Designing a minibinder against a Rieske domain from Thermoprotei

A tryptophan on a short strand was the landmark of this site on the Rieske (2Fe-2S) domain protein from Thermoprotei, with a tyrosine nearby and acidic residues at the margins. The starting binder was a helical miniprotein of 84 residues. All structures and outcomes here are a model's predictions, plausible but untested by experiment.

Target sequence: MVQEEKQYIELSLSEIPNKTPIRKEIGGLRGVLIVRIGDDIYAADDECPHEGCFLSDGYLNDEDRTITCTCHWSTFRLTDGASLTPEVTTKPMRLYRVERRGDRIVILIT

Starting binder sequence: SSEERREMRELMRKVMLEFSSEVEAYAEAHPDSDNDDPFFDDLFERVFKRMLELPDASEEEVRAELEKFFEAMKKQFKRRKRRR

This is the structural model for those sequences.
């Protein structure tokens, strides 16, 4: 039985492609966006705050550390979740805390 | 340079936002369209020309980044249709 309110996800670094957003499903009803840029790992709710699209399908700008959802054309900063397109939405991404121990990545779902 | 590429990507984001209402309107009016719809090729060319009016990034870098953006846009366009 998949628990819909998991407190964490564990995965290895090798499961996270560099500069390619992925989605990990939790509970089968929600997903977690995971973005790796070199040694940096970011995690967030995968559902775009404005509604309805997955950020993991969006455009990653690895230099600016942003992800853009093109359904409603909103851009979010991966480091703090802030919207950079307030004319579209002021609601930030919900970030999750990421802990790394060598090749083990633990994402705390809150 | 990496700074020039960053500036080009920021300008690309702003230019694409200028076309966002048109993309949304097209999606609403054409629920049966797919990724082969000539609308996307036409849009690409218009955005590309708009990008070339802006301060320097190489034409090759603009094209490469715009292609990446359009791949994401087409993927999300298809997913939007499923949610309706």

The binder's first helix laid M16, L17 and S20 against target W73, and its R5 and R6 paired with target E63 and D64. Its third helix ran across target Y59, T70 and D57 toward F54 and C71. Each design was made from, and compared with, the best one so far, called the reference.

Design 1. M16E, F69Y and R80D together were predicted to weaken binding. Binder M16 had rested on target W73, F69 on Y59, T70 and W73, and R80 had hydrogen-bonded to the C71 backbone. The variant could not be placed reliably. Charge beside the tryptophan may have been costly, but the changes could not be separated.

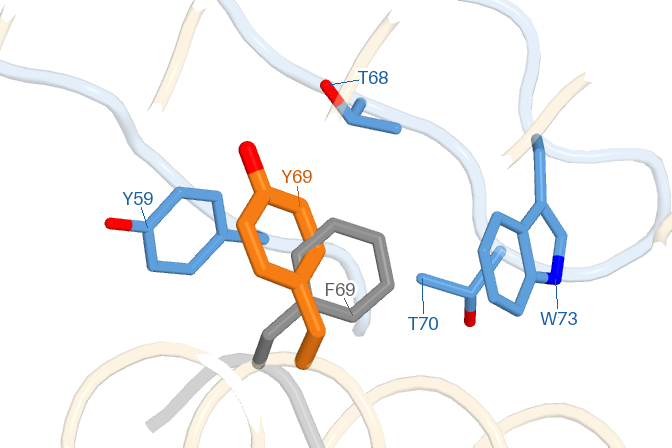
F69Y near target Y59, T68, T70 and W73, with the old side chain in gray, the new one in orange and target residues in blue. The close-ups each come from a single predicted structure, whose polar contacts are dashed; the text follows the consensus of the predictions, so the two can differ.

Design 2. With E24F and R80Y, predicted binding was essentially unchanged. Binder E24 had only grazed target C71 and H72, while R80 had bonded to the C71 backbone. The pose was too uncertain to show what either aromatic ring did, and neither was kept.

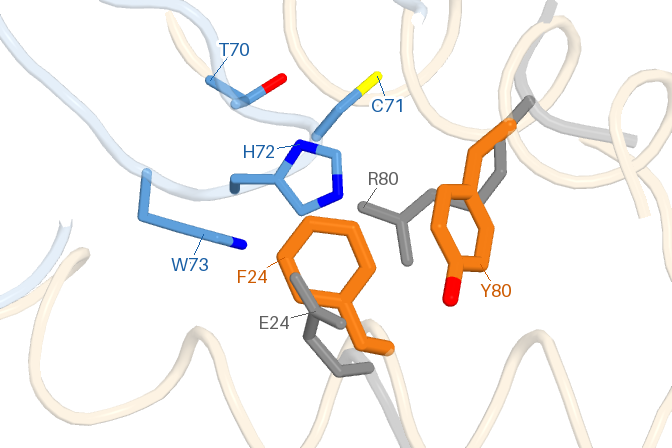
E24F and R80Y laid onto the earlier pose, near target T70, C71, H72 and W73.

Design 3. E65L with R79Q gave a poorer predicted binder. On the third helix, E65 had hydrogen-bonded to target Y59, and R79 had lain against F54 while pairing with D57. No dependable pose emerged, but leucine cannot make that hydrogen bond and glutamine cannot form a salt bridge, so either loss could have mattered.

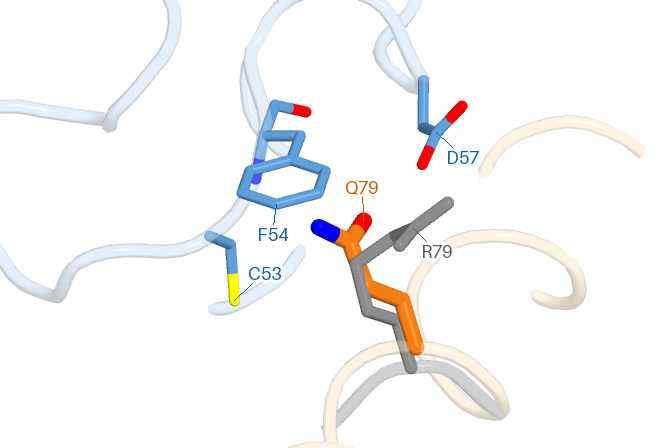
R79Q near target C53, F54 and D57.

Design 4. K68R and K75Y left predicted binding about level. The binder's lysines had leaned on target Y59 and D57, respectively, and their replacements only brushed those residues. Binder A72 also lost touch with target G58, and Q76 with C69. These contacts seemed to have some slack, and the reference stayed as it was.

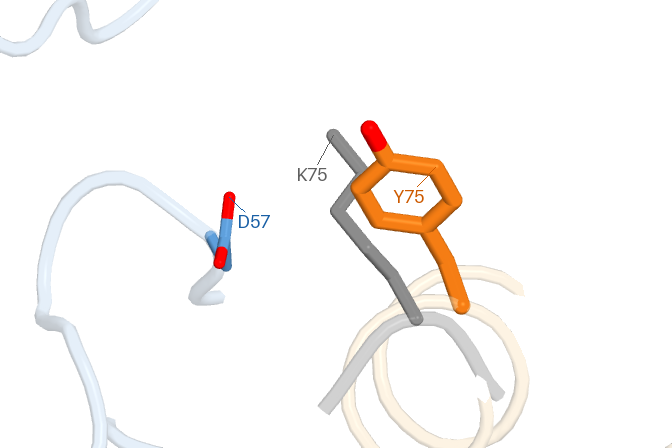
K75Y beside target D57.

Design 5. L17A, V23A and E24D, all on the first helix, were predicted to diminish binding. L17 had covered part of target W73, V23 had no consistent partner, and E24 had skimmed C71 and H72. Exposing the tryptophan by shortening residue 17 was a plausible cause, though no trustworthy pose or single change confirmed it.

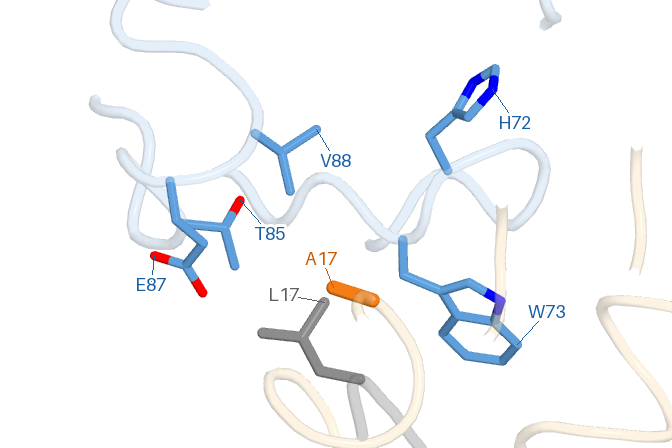
L17A near target H72, W73, T85, E87 and V88.

Design 6. R80K alone made no appreciable difference to predicted binding. Lysine kept the positive charge but gave up the guanidinium group of the arginine that had bonded to the target's C71 backbone. Its own placement was uncertain. Arginine did not appear essential here, but the reference retained it.

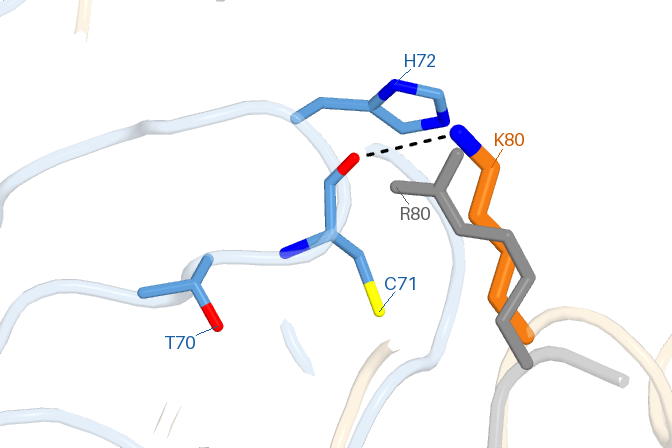
R80K near target T70, C71 and H72.

Design 7. S20T was predicted to strengthen binding greatly. Binder S20 had sat against target W73, whereas threonine touched C71, H72 and W73 only lightly. Binder R6 also stopped lying against target D64, and Q76 against C69. These contacts did not explain the gain, although the added methyl group may have altered how the first helix settled. This became the reference.

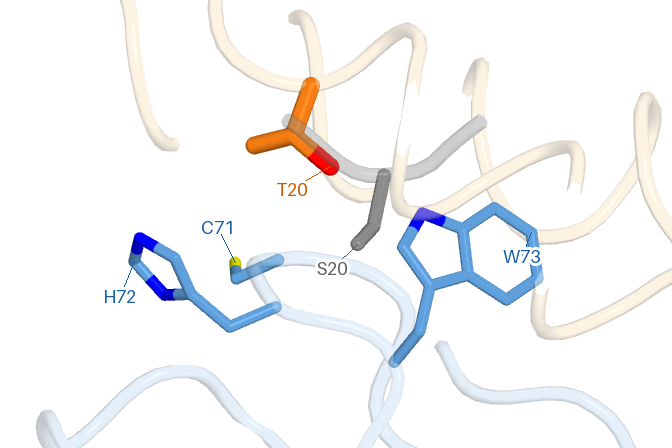
S20T near target C71, H72 and W73.

Design 8. M16L with Q76T made a much poorer predicted binder. Leucine still met target W73. Binder Q76 had hydrogen-bonded to the backbone of target F54, T70 and C71, and the shorter threonine lost those bonds while keeping a bond to T70 and contact with D57. On the first helix, R9 lost its bond to target Y59 and paired with D64, and R13 left W73 for T75. Either change could have been responsible.

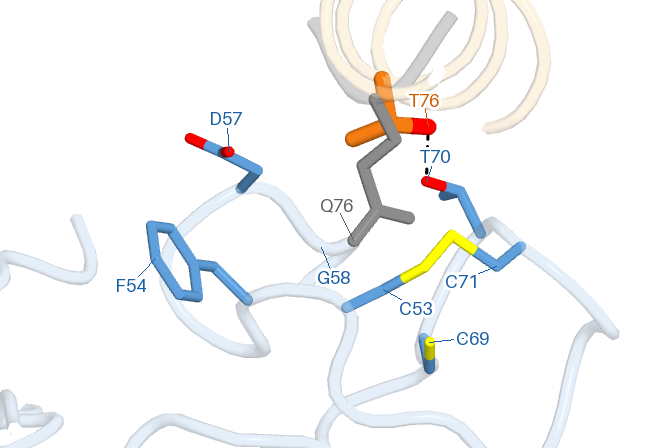
Q76T near target F54, D57, T70 and C71.

Design 9. M16L by itself was predicted to weaken binding sharply. Leucine remained against target W73, yet binder R6 lost its salt bridge to D64, R9 its hydrogen bond to Y59, and R13 its bond to the W73 backbone. The branched leucine probably fitted the ring differently from flexible methionine and displaced the helix's polar contacts. This change was therefore enough to produce a loss like the previous one.

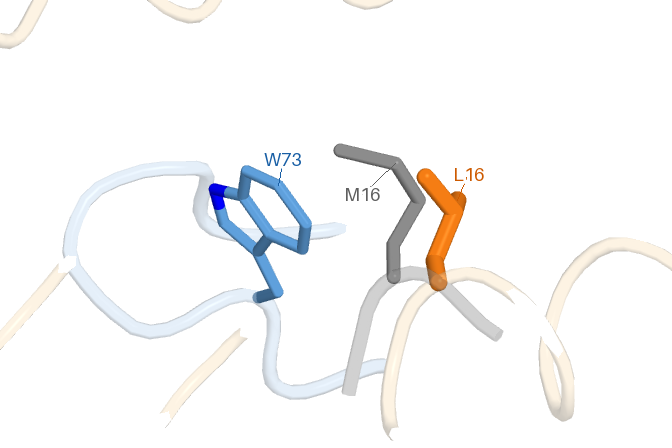
M16L beside target W73, with the old binder laid onto the new pose.

Design 10. M16W and M73L were predicted to diminish binding severely. In the reference, both binder methionines had pressed on target W73, one from each interface helix. The variant had no reliable placement. A bulky ring at 16 may have crowded a spot that had already rejected leucine, but the share due to M73L was unknown.

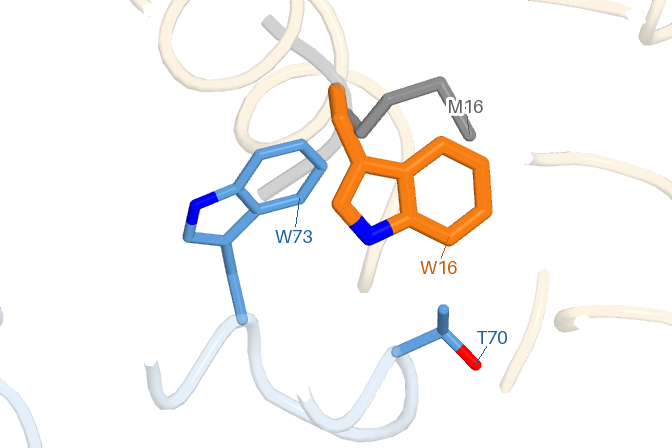
M16W near target T70 and W73.

Design 11. F69M neither boosted nor diminished predicted binding noticeably. Methionine lay against target Y59 and W73 just as phenylalanine had, suggesting that this third-helix position needed hydrophobic bulk more than an aromatic ring. The reference kept F69.

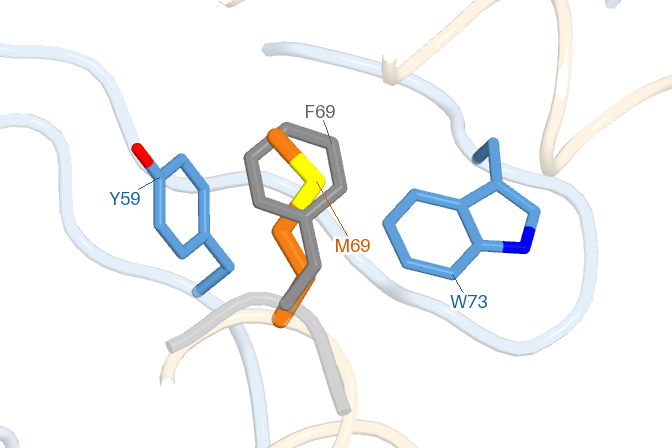
F69M with target Y59 and W73.

Design 12. The combination of L17Q and M73L was predicted to boost binding. Binder Q17 preserved leucine's contact with target W73 and added a hydrogen bond to the H72 backbone. Binder L73 touched T70 and W73 only faintly, and R9 drew away from target N61. Glutamine suits the edge of an aromatic patch, where its stem can cover a ring while its amide reaches backbone. That was an attractive explanation, though neither change was tested alone. Both entered the reference.

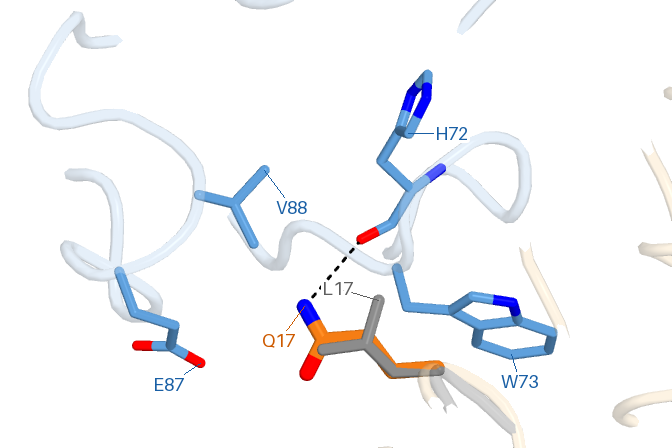
L17Q near target H72, W73, E87 and V88.

Design 13. E65V and K75R produced a far poorer predicted binder. Binder E65 had both lain against target Y59 and hydrogen-bonded to it, and K75 had rested on D57. The new pose was unresolved. Valine cannot make that bond and is less suited to a helix. As in design 3, a hydrophobic residue at 65 accompanied a loss, but again alongside another change.

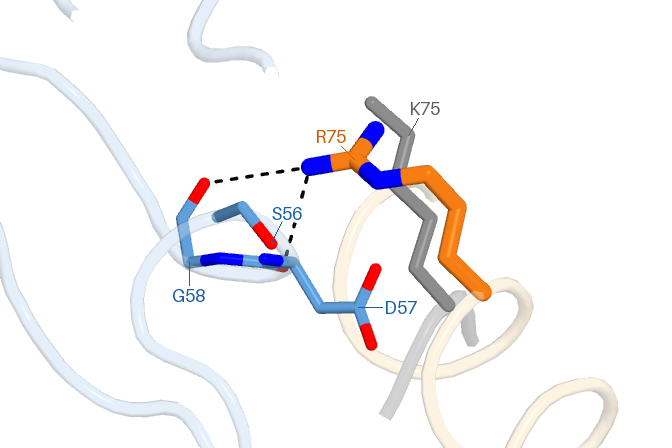
K75R near target S56, D57 and G58.

Design 14. R9Q and F69D were predicted to weaken binding drastically. Binder R9 had linked target Y59 and E63 through a hydrogen bond and a salt bridge, and F69 had spanned Y59 and W73. No pose could be trusted. Removing a charge pair and putting a carboxylate against aromatic rings were both likely liabilities.

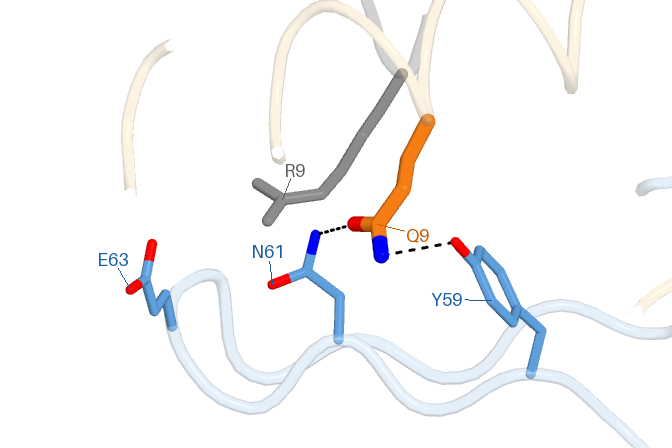
R9Q near target Y59, N61 and E63.

Design 15. M16L, now made in the reference carrying Q17 and L73, was predicted to diminish binding steeply. Leucine still touched target W73, but the bonds from binder R6 to D64, R9 to Y59 and R13 to the W73 backbone disappeared again. R9 turned to target D64 and R13 to T75. Those replacement contacts apparently did not compensate.

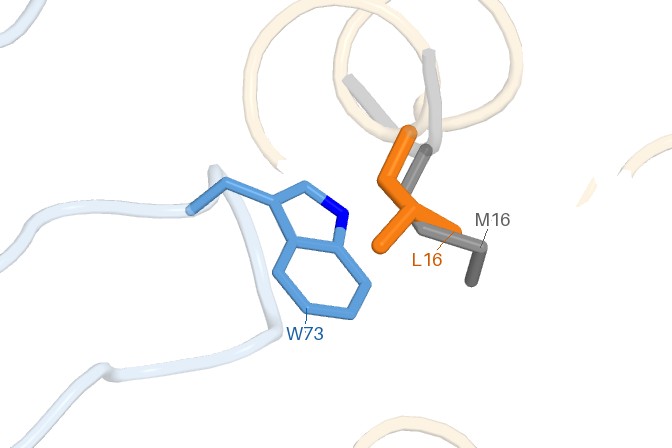
M16L beside target W73.

Design 16. E24D, Q76T and R80K yielded a better predicted binder. Binder D24 only grazed target H72, where glutamate had made a hydrogen bond. T76 bonded to target T70, giving up glutamine's bond to the F54 backbone and its contacts with D57 and C71. K80, like the arginine, just reached C71, and binder R9 regained contact with N61. The contacts offered no clear reason for the gain, and all three changes were carried forward. E24D and Q76T had each appeared in a losing combination, a reminder that a change can be masked by its companions.

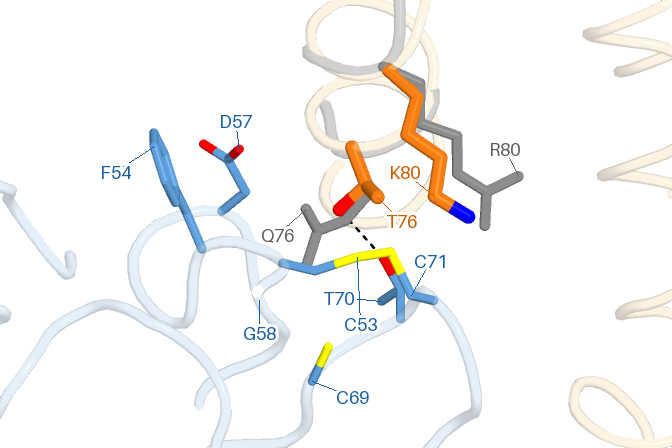
Q76T and R80K near target F54, D57, T70 and C71.

Design 17. With M16L and Q17H, binding was predicted to weaken greatly. Binder H17 lay against target H72 and W73 but lacked glutamine's backbone hydrogen bond. L16 still met W73, while R9 once more lost its bond to Y59 and paired with D64. Since M16L alone had done comparable harm, the histidine could not be judged separately.

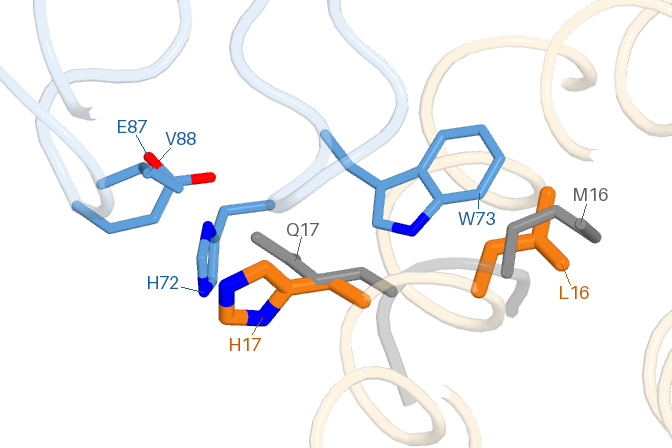
Q17H and M16L near target H72, W73, E87 and V88.

Design 18. F69M in this later reference left predicted binding much the same. Methionine took over phenylalanine's contacts with target Y59 and W73, and binder L73 settled against W73. The position again seemed to accept either large hydrophobic side chain, and F69 stayed.

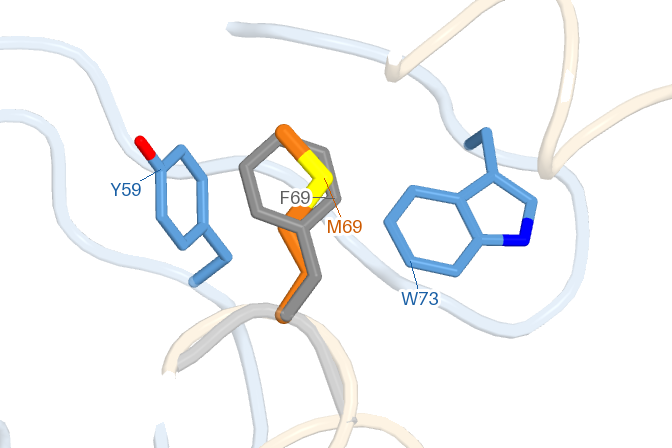
F69M with target Y59 and W73.

Design 19. P38A and R82A were predicted to strengthen binding. Neither binder position, in the second and third helices respectively, held a steady contact with the target before or after. Binder L73 did come to rest on target W73. Alanine favors helices, so an indirect effect on the fold was possible, but the contacts did not establish a cause. Both changes were kept.

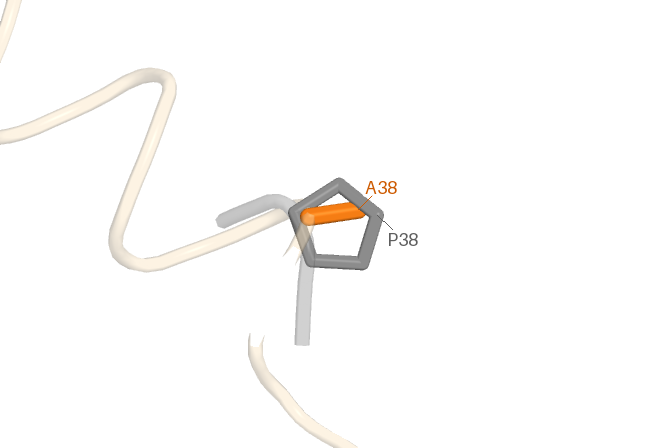
P38A, with no target residue close enough to be drawn.

Design 19 was the best overall and a far better predicted binder than the start, with a confidently modelled interface. It carried L17Q, S20T, E24D, P38A, M73L, Q76T, R80K and R82A.

Final binder sequence: SSEERREMRELMRKVMQEFTSEVDAYAEAHPDSDNDDAFFDDLFERVFKRMLELPDASEEEVRAELEKFFEALKKTFKRKKARR

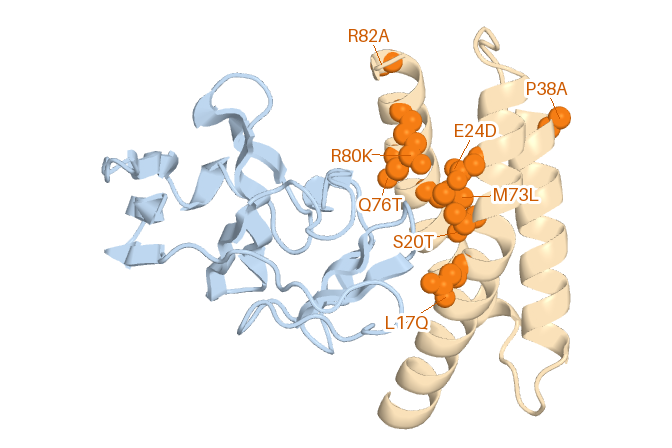
The final complex, with the target in pale blue, the binder in pale orange and the side chains that differ from the start as orange spheres.

The predictions favored a binder that surrounded target W73 and Y59 with well-fitted side chains. Methionine at binder position 16 was the clearest preference, while 69 accepted phenylalanine or methionine, and L73 and A72 completed the hydrophobic cover. At the edge of this patch, threonine at 20 gave the only large gain traceable to a single change. Glutamine at 17, reaching the target's H72 backbone, and threonine at 76, bonding to T70, were favored as parts of combinations.

Around that center, the modelled interface relied on long polar side chains. Binder R5, R6 and R9 met target E63 and D64, R9 and E65 bonded to Y59, R13 reached the W73 backbone and E87, and R79 paired with D57. Position 80 appeared more forgiving. The predictions argued most firmly against leucine at 16, which kept its own contact while its neighbors lost theirs. On the weaker evidence of combined changes, they also disfavored glutamate or tryptophan at 16, aspartate at 69, alanine at 17, hydrophobic residues at 65, and loss of the positive charge at 9 or 79.